Interviewer: What are the two sequences?

Designer: The target is inositol-1-monophosphatase from Hyphomicrobiales: MRDELIGLAQAAGRIGLAYFRGAGTEKGVEEKGHLDLVTRADREVEAFLVSELQRLYPEDGICGEEGATHRPDARRQWVIDPIDGTFNFVRGMDPWAVSIGLYEDGAPAFGVIHAPARQETLSGGRGVDVLLNGEIVPPLPALDRKRGVIAVGFSTDTPVDKELAALRYILDDLKMTYRHCGSTTAAFLMLAAGQVDACLGFGVRSWDVMAALPVVEQLGGVSTIDWQASDILQKFDYLAGSAETVALARPILDWRPA

The starting binder is a nanobody: QVQLVESGGGSVQPGGSLRLSCVVSGYTVSSLNPGWFRQVPGKGLEWVSGIYNGGSITYYADSVKGRFTISQDNAKNTVYLQMNSLKPEDTAMYYCAAHRIDIEELDVTKYWGKGTQVTVSS

Folding the sequences together gives this model.
């Protein structure tokens, strides 16, 4: 399973790279230079993943960000984000990533994250060693309060006051710093590398986090998402990372409009 | 040379139907990911629909979902767009497009037809 999914994520990543780094050649009507490459890359990568996952796991369900839905009642669901970090992708910035997560029996079970421009592949799950480029990843480090970092995932869909309150809490109450990475999977790659202590996101979808959460748990981390009480299709506000950092940051999720 | 030739455009009243065809020559359509785009005068191109994986996977823009159906006949090397319940907002020049990905060279070559006009008016 792991080797096949790594290969699949890497093949999908090369499709994305063709759009990300390619010069592009257009033939025909001269107006063609106005096209949005990101929209086509997302669908191309998702179509490839759907085709291959249906071939490899014909009885499993598939849930994709670009709208793929197959066998929604299946016990096993592949929850995919063909290009996580579309802002970074559009701007020609890395990281951006292919995300393949397994949702099995009501919980995240396994994941693969591949950032092609950085040549990084993270894989693992509950009870399965976490590998980064084939090397075992050690457990999450203990929090050093003087150097604490929270990776944040902010968007235009979140009320500005909510985002500002989160930043104030991190900077003033916790005396930590933050990073805005432009990609949820980029934040989780940093977390697995011990470079940040937690990830915070508002209004995320399951395909943003499904691959990463079982990796975080296997590294000794925690998540605030209760999958037993949740619908796989809903939006989430969440924290995931070291248990101490998540506990300290937990009040961020209790924000209320005035 | 890969060539895409659209046909089937015309004038129709609101609520009517049209079927666009795109005949592909110089390459096997099942090895491309063809799709349809449209352009309203004075606006940019809008993606309408795409068909992938030799015809088995389809996507639609929200504005046409449930009304338009993309399909592919591999034996005829042809892509279709069935347009039902047409609205005045669907009036546009419709272009067939396809692309070929070279994963070894990390490049994309895109091919375009000349377009076929669809006019929806009473």
């Amino acid at each position: 399973m792991r080797d096949e999914l790594i290969g699949l994520a890497q093949a999908a990543g090369r499709i994305g790279l063709a759009y990300f780094r390619g010069a592009g050649t257009e033939k025909g009507v001269e107006e063609k230079g106005h096209l949005d490459l990101v929209t086509r890359a997302d669908r191309e990568v998702e179509a490839f993943l759907v085709s291959e996952l249906q071939r490899l796991y014909p009885e499993d369900g598939i849930c994709g960000e670009e709208g793929a839905t197959h066998r929604p009642d299946a016990r096993r669901q592949w929850v995919i984000d063909p290009i996580d970090g579309t802002f970074n992708f559009v701007r020609g910035m890395d990281p951006w990533a292919v995300s393949i997560g397994l949702y099995e029996d009501g919980a995240p079970a396994f994941g693969v994250i591949h950032a092609p421009a950085r040549q990084e592949t993270l894989s693992g799950g509950r009870g399965v060693d976490v590998l980064l480029n084939g090397e075992i990843v050690p457990p999450l480090p203990a929090l050093d309060r003087k150097r604490g970092v929270i990776a944040v995932g902010f968007s235009t869909d979140t009320p500005v006051d909510k985002e500002l309150a989160a930043l104030r809490y991190i900077l003033d109450d916790l005396k930590m710093t933050y990073r805005h990475c432009g990609s949820t999977t980029a934040a989780f790659l940093m977390l697995a590398a011990g470079q940040v202590d937690a990830c915070l996101g508002f209004g995320v979808r399951s395909w943003d986090v499904m691959a990463a959460l079982p990796v975080v748990e296997q590294l000794g981390g925690v998540s605030t998402i209760d999958w037993q009480a949740s619908d796989i299709l809903q939006k989430f506000d969440y924290l995931a990372g070291s248990a101490e950092t998540v506990a300290l940051a937990r009040p961020i999720l209790d924000w209320r409009p005035a | 040379q890969v060539q895409l030739v659209e046909s089937g455009g015309g004038s129709v009243q609101p609520g009517g139907s049209l079927r666009l065809s795109c005949v592909v020559s110089g390459y096997t359509v099942s090895s491309l990911n063809p799709g349809w785009f449209r352009q309203v005068p004075g606006k940019g191109l809008e993606w309408v629909s795409g068909i992938y994986n030799g015809g088995s996977i389809t996507y639609y823009a929200d504005s046409v979902k449930g009304r338009f159906t993309i399909s592919q006949d591999n034996a005829k090397n042809t892509v279709y767009l069935q347009m039902n319940s047409l609205k005045p907002e669907d009036t546009a020049m419709y272009y067939c497009a396809a692309h070929r990905i070279d994963i070894e060279e990390l490049d994309v070559t895109k091919y375009w037809g000349k377009g076929t006009q669809v006019t929806v008016s009473s």

Numbering runs sequentially along each chain, with no antibody scheme. Nothing here comes from an assay; all structures and effects on binding are a model's predictions.

Interviewer: Where does the nanobody sit?

Designer: Its CDR2 lies along the target helix bearing R40, R43, E44, E46, A47 and S51. CDR3 reaches another target helix, around R14 to Y19, and the loop after it. Framework residues also make contact.

Interviewer: The first trial pairs H99T and K110F in CDR3. What happens?

Designer: Predicted affinity increases, so this becomes the parent sequence, on which new mutations are made. The binder's K110 holds a positive charge near the target's R40. F110 removes that likely repulsion, keeps the backbone hydrogen bonds to target T25 and K27, and adds packing against Y19 and L37. At binder position 99, histidine grazes target Y19, while threonine also brushes R40 and E44. Neither mutation can be credited alone.

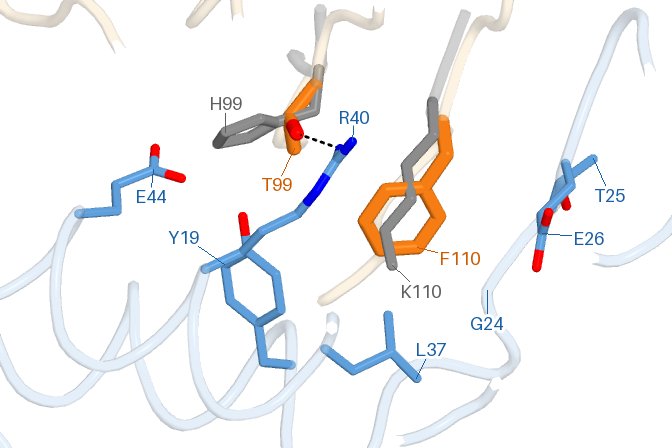
H99T and K110F near target Y19, L37, R40 and E44, with old side chains gray, new ones orange and target residues blue. These views use one predicted model apiece and draw its polar contacts as dashes; the discussion ignores those that don't recur across predictions.

Interviewer: What about Y52F, in CDR2?

Designer: It is computed to be favorable and joins the parent sequence. Tyrosine rests against target R43, E44 and A47; phenylalanine keeps these and reaches R40. The binder's N33 and W47 also gain contacts with R40, though CDR3 gives up some of its own. Dropping the hydroxyl may let the ring settle closer against the nonpolar stems of those charged side chains.

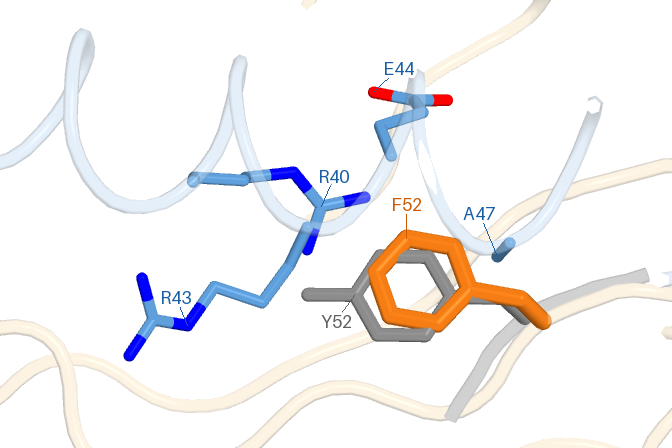
Y52F beside target R40, R43, E44 and A47.

Interviewer: And F52S with its neighbor N53S?

Designer: Predicted affinity decreases sharply, and neither is kept. In the parent sequence, F52 covers the target helix and N53 hydrogen-bonds to target S51. With serines there, the binder cannot be placed reliably, so the new contacts are unknown. Losing the ring is a plausible cause, but this trial doesn't separate the two.

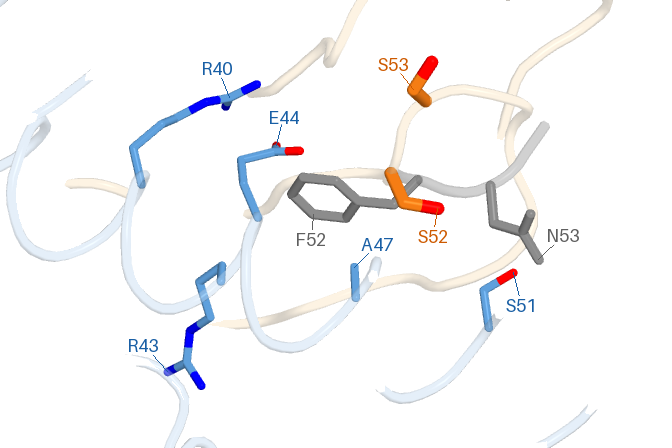
F52S and N53S with target R40, R43, E44, A47 and S51.

Interviewer: How do G50D and Y59P fare, also in CDR2?

Designer: The calculation disfavors the pair, so the parent sequence stands. Where glycine only skims target R40, the binder's D50 forms salt bridges with R40 and R43. But proline loses the tyrosine's packing on target R43, E46, A47 and E66, and its hydrogen bond to E46. The binder's W47 and T99 lose contacts too. The new salt bridges apparently don't cover these losses.

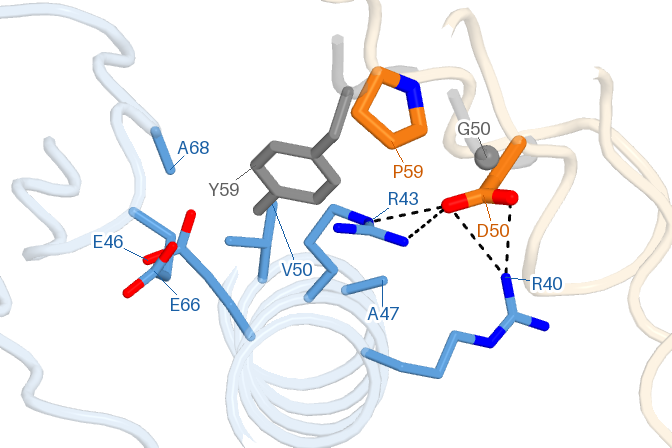
G50D and Y59P with target R40, R43, E46, A47 and E66.

Interviewer: What does T99S do in CDR3?

Designer: It is predicted to be harmful, and threonine stays. In the current parent sequence, T99 hydrogen-bonds to target R40 and E44 and also rests against E44. Serine keeps the hydrogen bonds but loses the packing, which suggests that threonine's methyl group contributes.

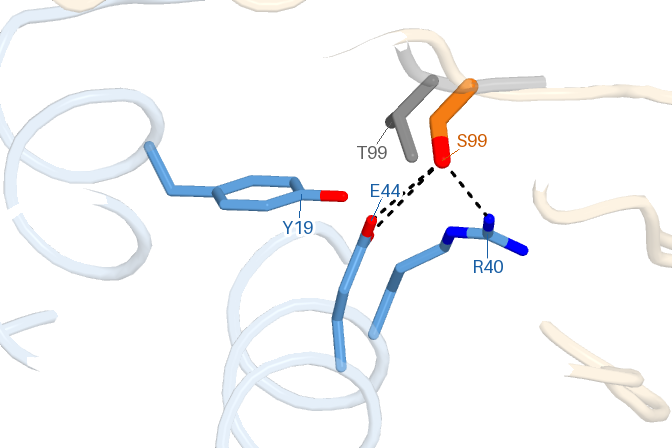
T99S near target Y19, R40 and E44.

Interviewer: And G35N, in CDR1?

Designer: Predicted affinity decreases, so it is dropped. Glycine lightly touches target R40, and asparagine finds no lasting partner. Although CDR3 picks up some packing, the binder's N33 loses its backbone hydrogen bond to R40, and its W47 comes away from target T39 and R40. A side chain here may disturb how its neighbors fit.

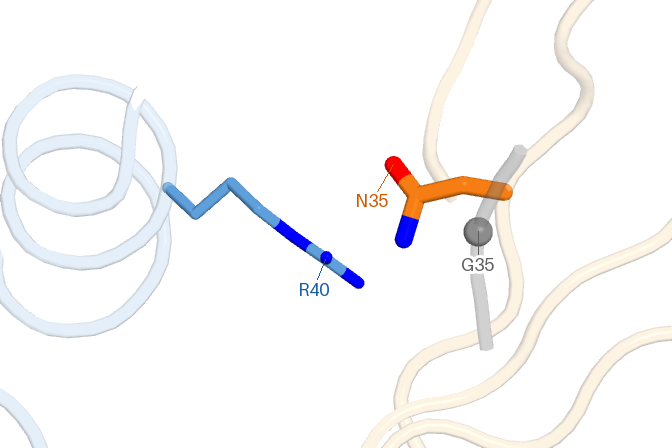
G35N beside target R40.

Interviewer: What is the result of T99I?

Designer: It is strongly disfavored by the calculation and isn't kept. Isoleucine is branched like threonine but has no hydroxyl. It leans on target R40 and loses the hydrogen bonds to R40 and E44. Since serine costs less, the hydroxyl seems to matter more than the methyl beside these charged residues.

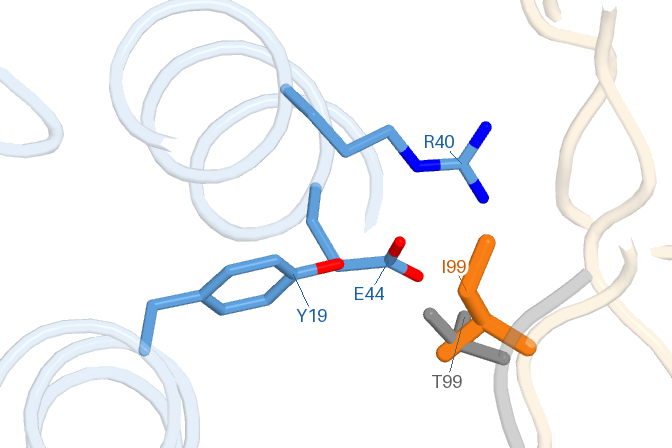
T99I near target Y19, R40 and E44.

Interviewer: How about I57F, in CDR2?

Designer: That is computed to be very unfavorable, and isoleucine remains. It sits on target A47 and V50, and phenylalanine adds S51. Elsewhere, however, the binder's W47 loses target R40, and its T99 loses the hydrogen bond to target E44. The larger ring may shift the binder, gaining a local contact at the expense of more useful ones.

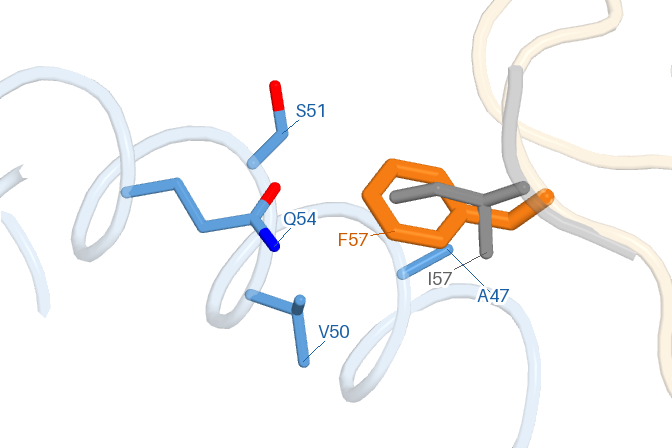
I57F with target A47, V50, S51 and Q54.

Interviewer: What happens with A98P and I103F together in CDR3?

Designer: They are predicted to be very harmful, and both are discarded. The binder's A98 has no stable target contact, while I103 nestles against target A11, R14 and F48, with a backbone hydrogen bond to R14. The variant has no dependable modelled placement. Proline could distort the base of the loop, or phenylalanine could crowd its site; the trial can't say which.

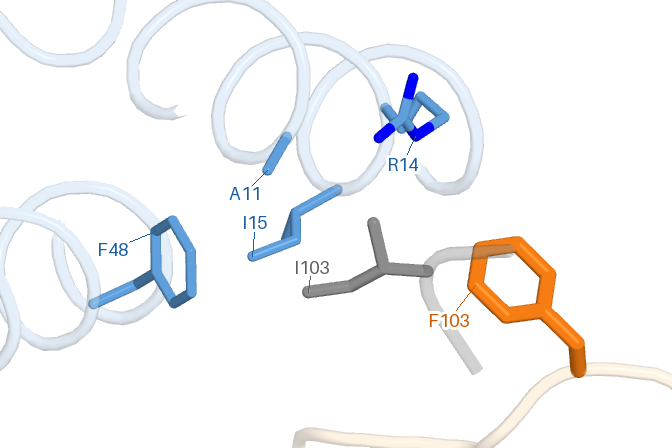
I103F, with the variant laid onto the earlier design's pose, near target A11, R14, I15 and F48.

Interviewer: Back in CDR2, what about F52L?

Designer: Predicted affinity decreases greatly, so F52 stays. Leucine is hydrophobic too, but lacks the flat face that phenylalanine lays across target R40, R43, E44 and A47. No trustworthy complex emerges, so it is only an inference that shape matters here.

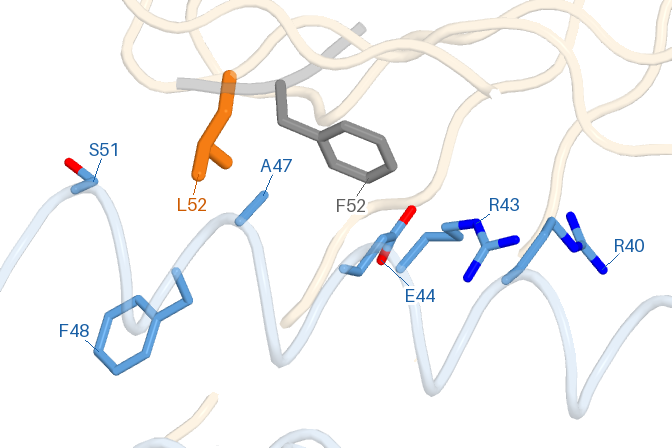
F52L among target R40, R43, E44, A47 and F48.

Interviewer: And F52V?

Designer: The calculation strongly disfavors it as well, leaving the parent sequence unchanged. Again the binder's position is uncertain, and valine is probably too short to span that stretch of helix. Of the residues tried at position 52, only the aromatic ones give a well-defined complex.

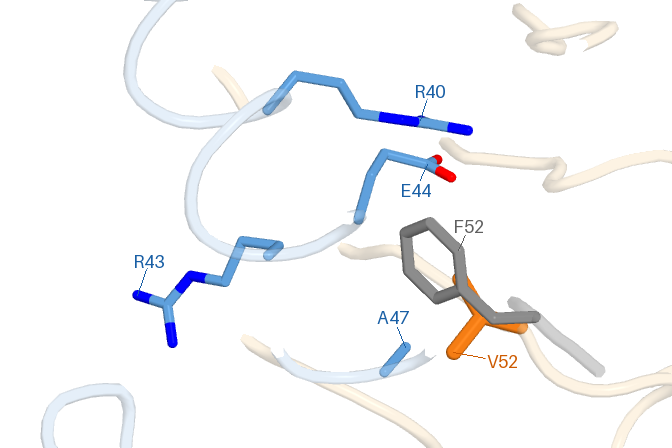
F52V beside target R40, R43, E44 and A47.

Interviewer: What does F110W do in CDR3?

Designer: It is computed to be unfavorable and is set aside. Tryptophan keeps phenylalanine's contacts with target Y19, L37 and R40 but loses G24, and the binder's W47 parts from R40. The larger ring seems to fit this space less well.

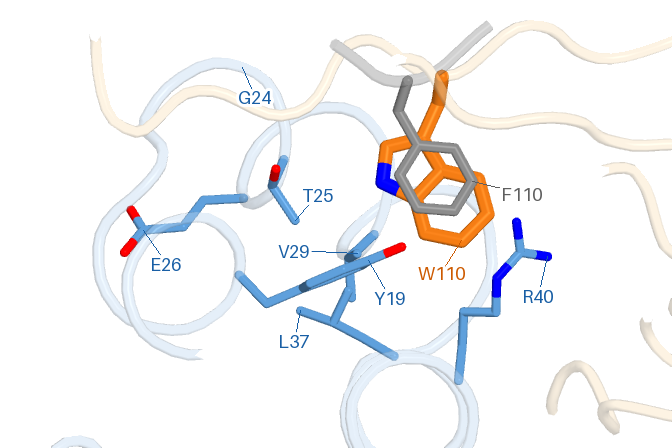
F110W with target Y19, G24, L37 and R40.

Interviewer: How does Y59K in CDR2 fare with I103D in CDR3?

Designer: There is a large decrease in predicted affinity, and neither carries forward. Lysine replaces the ring lying on target R43 and E46, and aspartate puts a charge where isoleucine meets the nonpolar target residues A11 and F48. Opposite charges are nearby, at target E46 and R14 respectively, yet no reliable arrangement results. Lost packing at either position could be responsible.

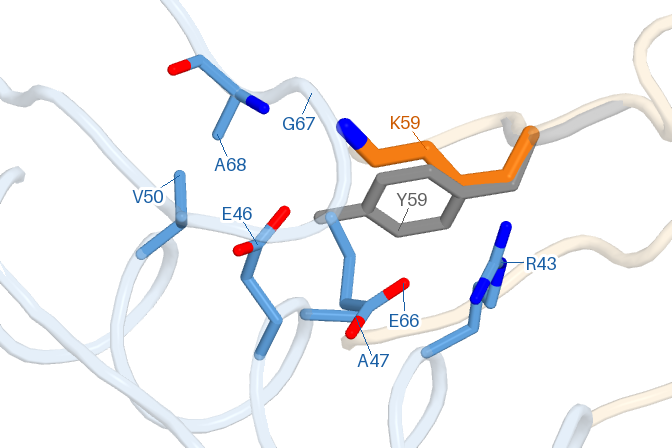
Y59K, with the variant laid onto the earlier design's pose, near target R43, E46, A47 and E66.

Interviewer: And Y59R by itself?

Designer: It is predicted to be highly harmful, so tyrosine is retained. Arginine might in principle pair with target E46 or E66, but it would also lie near the target's positive R43. The complex is too uncertain to read contacts from. Tyrosine's combination of a neutral ring and a hydroxyl probably suits this patch of mixed charge better.

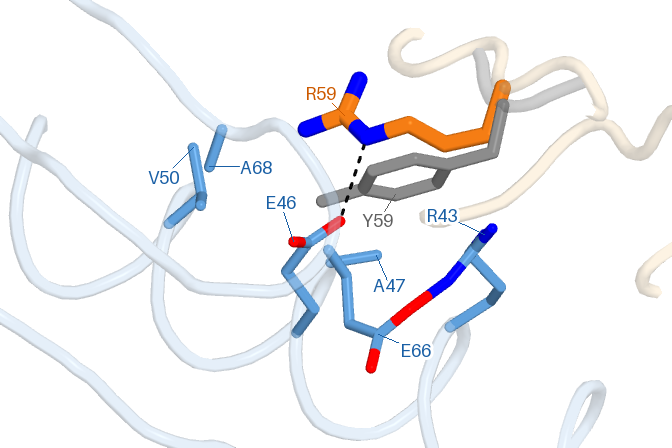
Y59R near target R43, E46, A47 and E66.

Interviewer: What about L106G, in CDR3?

Designer: It is predicted to be helpful and enters the parent sequence. Leucine rests on target R14, whereas glycine only grazes R14 and A18. Meanwhile the binder's V108 gains contact with target A23. The contacts don't fully explain the gain; perhaps glycine's small size or flexibility lets the loop settle.

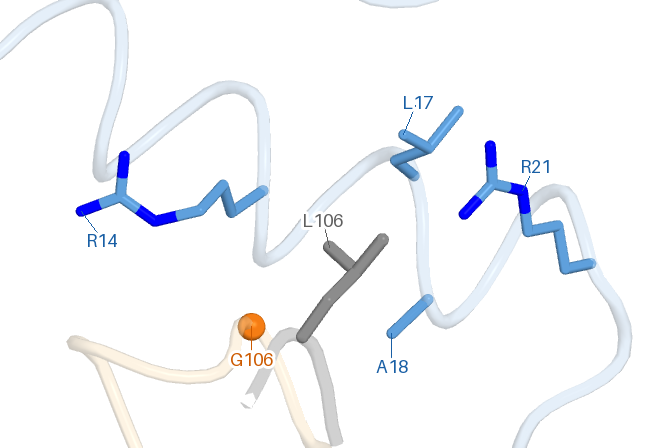
L106G with target R14, L17, A18 and R21.

Interviewer: And F110N, in the same loop?

Designer: It is computed to be strongly unfavorable, so F110 stays. In this parent sequence the ring fits among target Y19, A23, G24, L37 and R40. Asparagine trades all that packing for a hydrogen bond to R40, and the binder's framework residues F37, E46 and W47 lose contacts. Given tryptophan's milder penalty, the site appears to prefer an aromatic ring, ideally of phenylalanine's size.

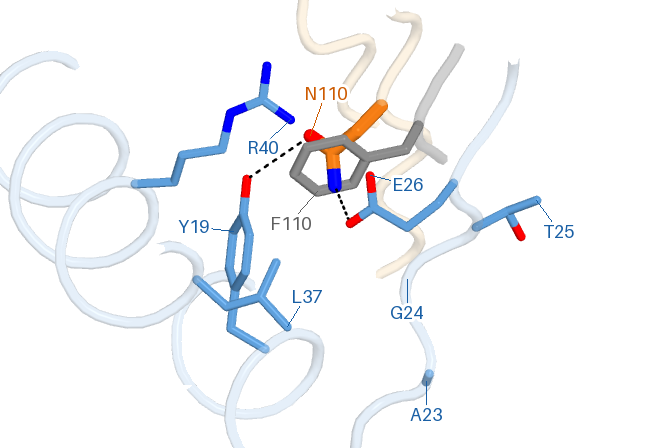
F110N among target Y19, A23, G24, L37 and R40.

Interviewer: Which design comes out best overall?

Designer: The one carrying Y52F, H99T, L106G and K110F: QVQLVESGGGSVQPGGSLRLSCVVSGYTVSSLNPGWFRQVPGKGLEWVSGIFNGGSITYYADSVKGRFTISQDNAKNTVYLQMNSLKPEDTAMYYCAATRIDIEEGDVTFYWGKGTQVTVSS

Its predicted binding is far better than the starting design's, and its interface is modelled with confidence.

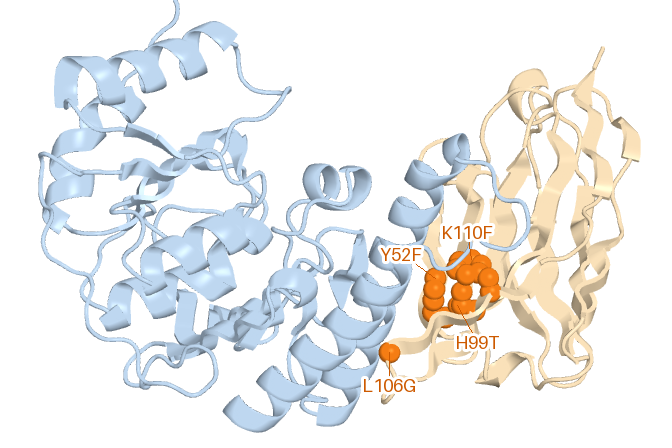
The whole final complex, with the target pale blue, the binder pale orange and side chains that differ from the start as orange spheres.

Interviewer: So what does this target want from a binder?

Designer: The predictions favor aromatic rings against the target helix from R40 to A47: phenylalanine at binder position 52, tyrosine at 59 to hydrogen-bond with target E46, and phenylalanine at 110 to link target R40, L37 and Y19. At binder position 99 they favor threonine, whose hydroxyl can engage target R40 and E44. They prefer isoleucine to phenylalanine at 57, and glycine to the alternatives tried at 35 and 106. The binder's N33 and N53 add hydrogen bonds, while I101, I103 and V108 cover the nonpolar surface around target I15, though no trial isolates these.

The predictions argue against replacing the rings with aliphatic, small polar or charged side chains, even near an opposite charge, and against adding bulk at 35, 57 or 110. They also favor keeping the binder's W47 against target R40, since several disfavored variants lose that contact while gaining a new one elsewhere.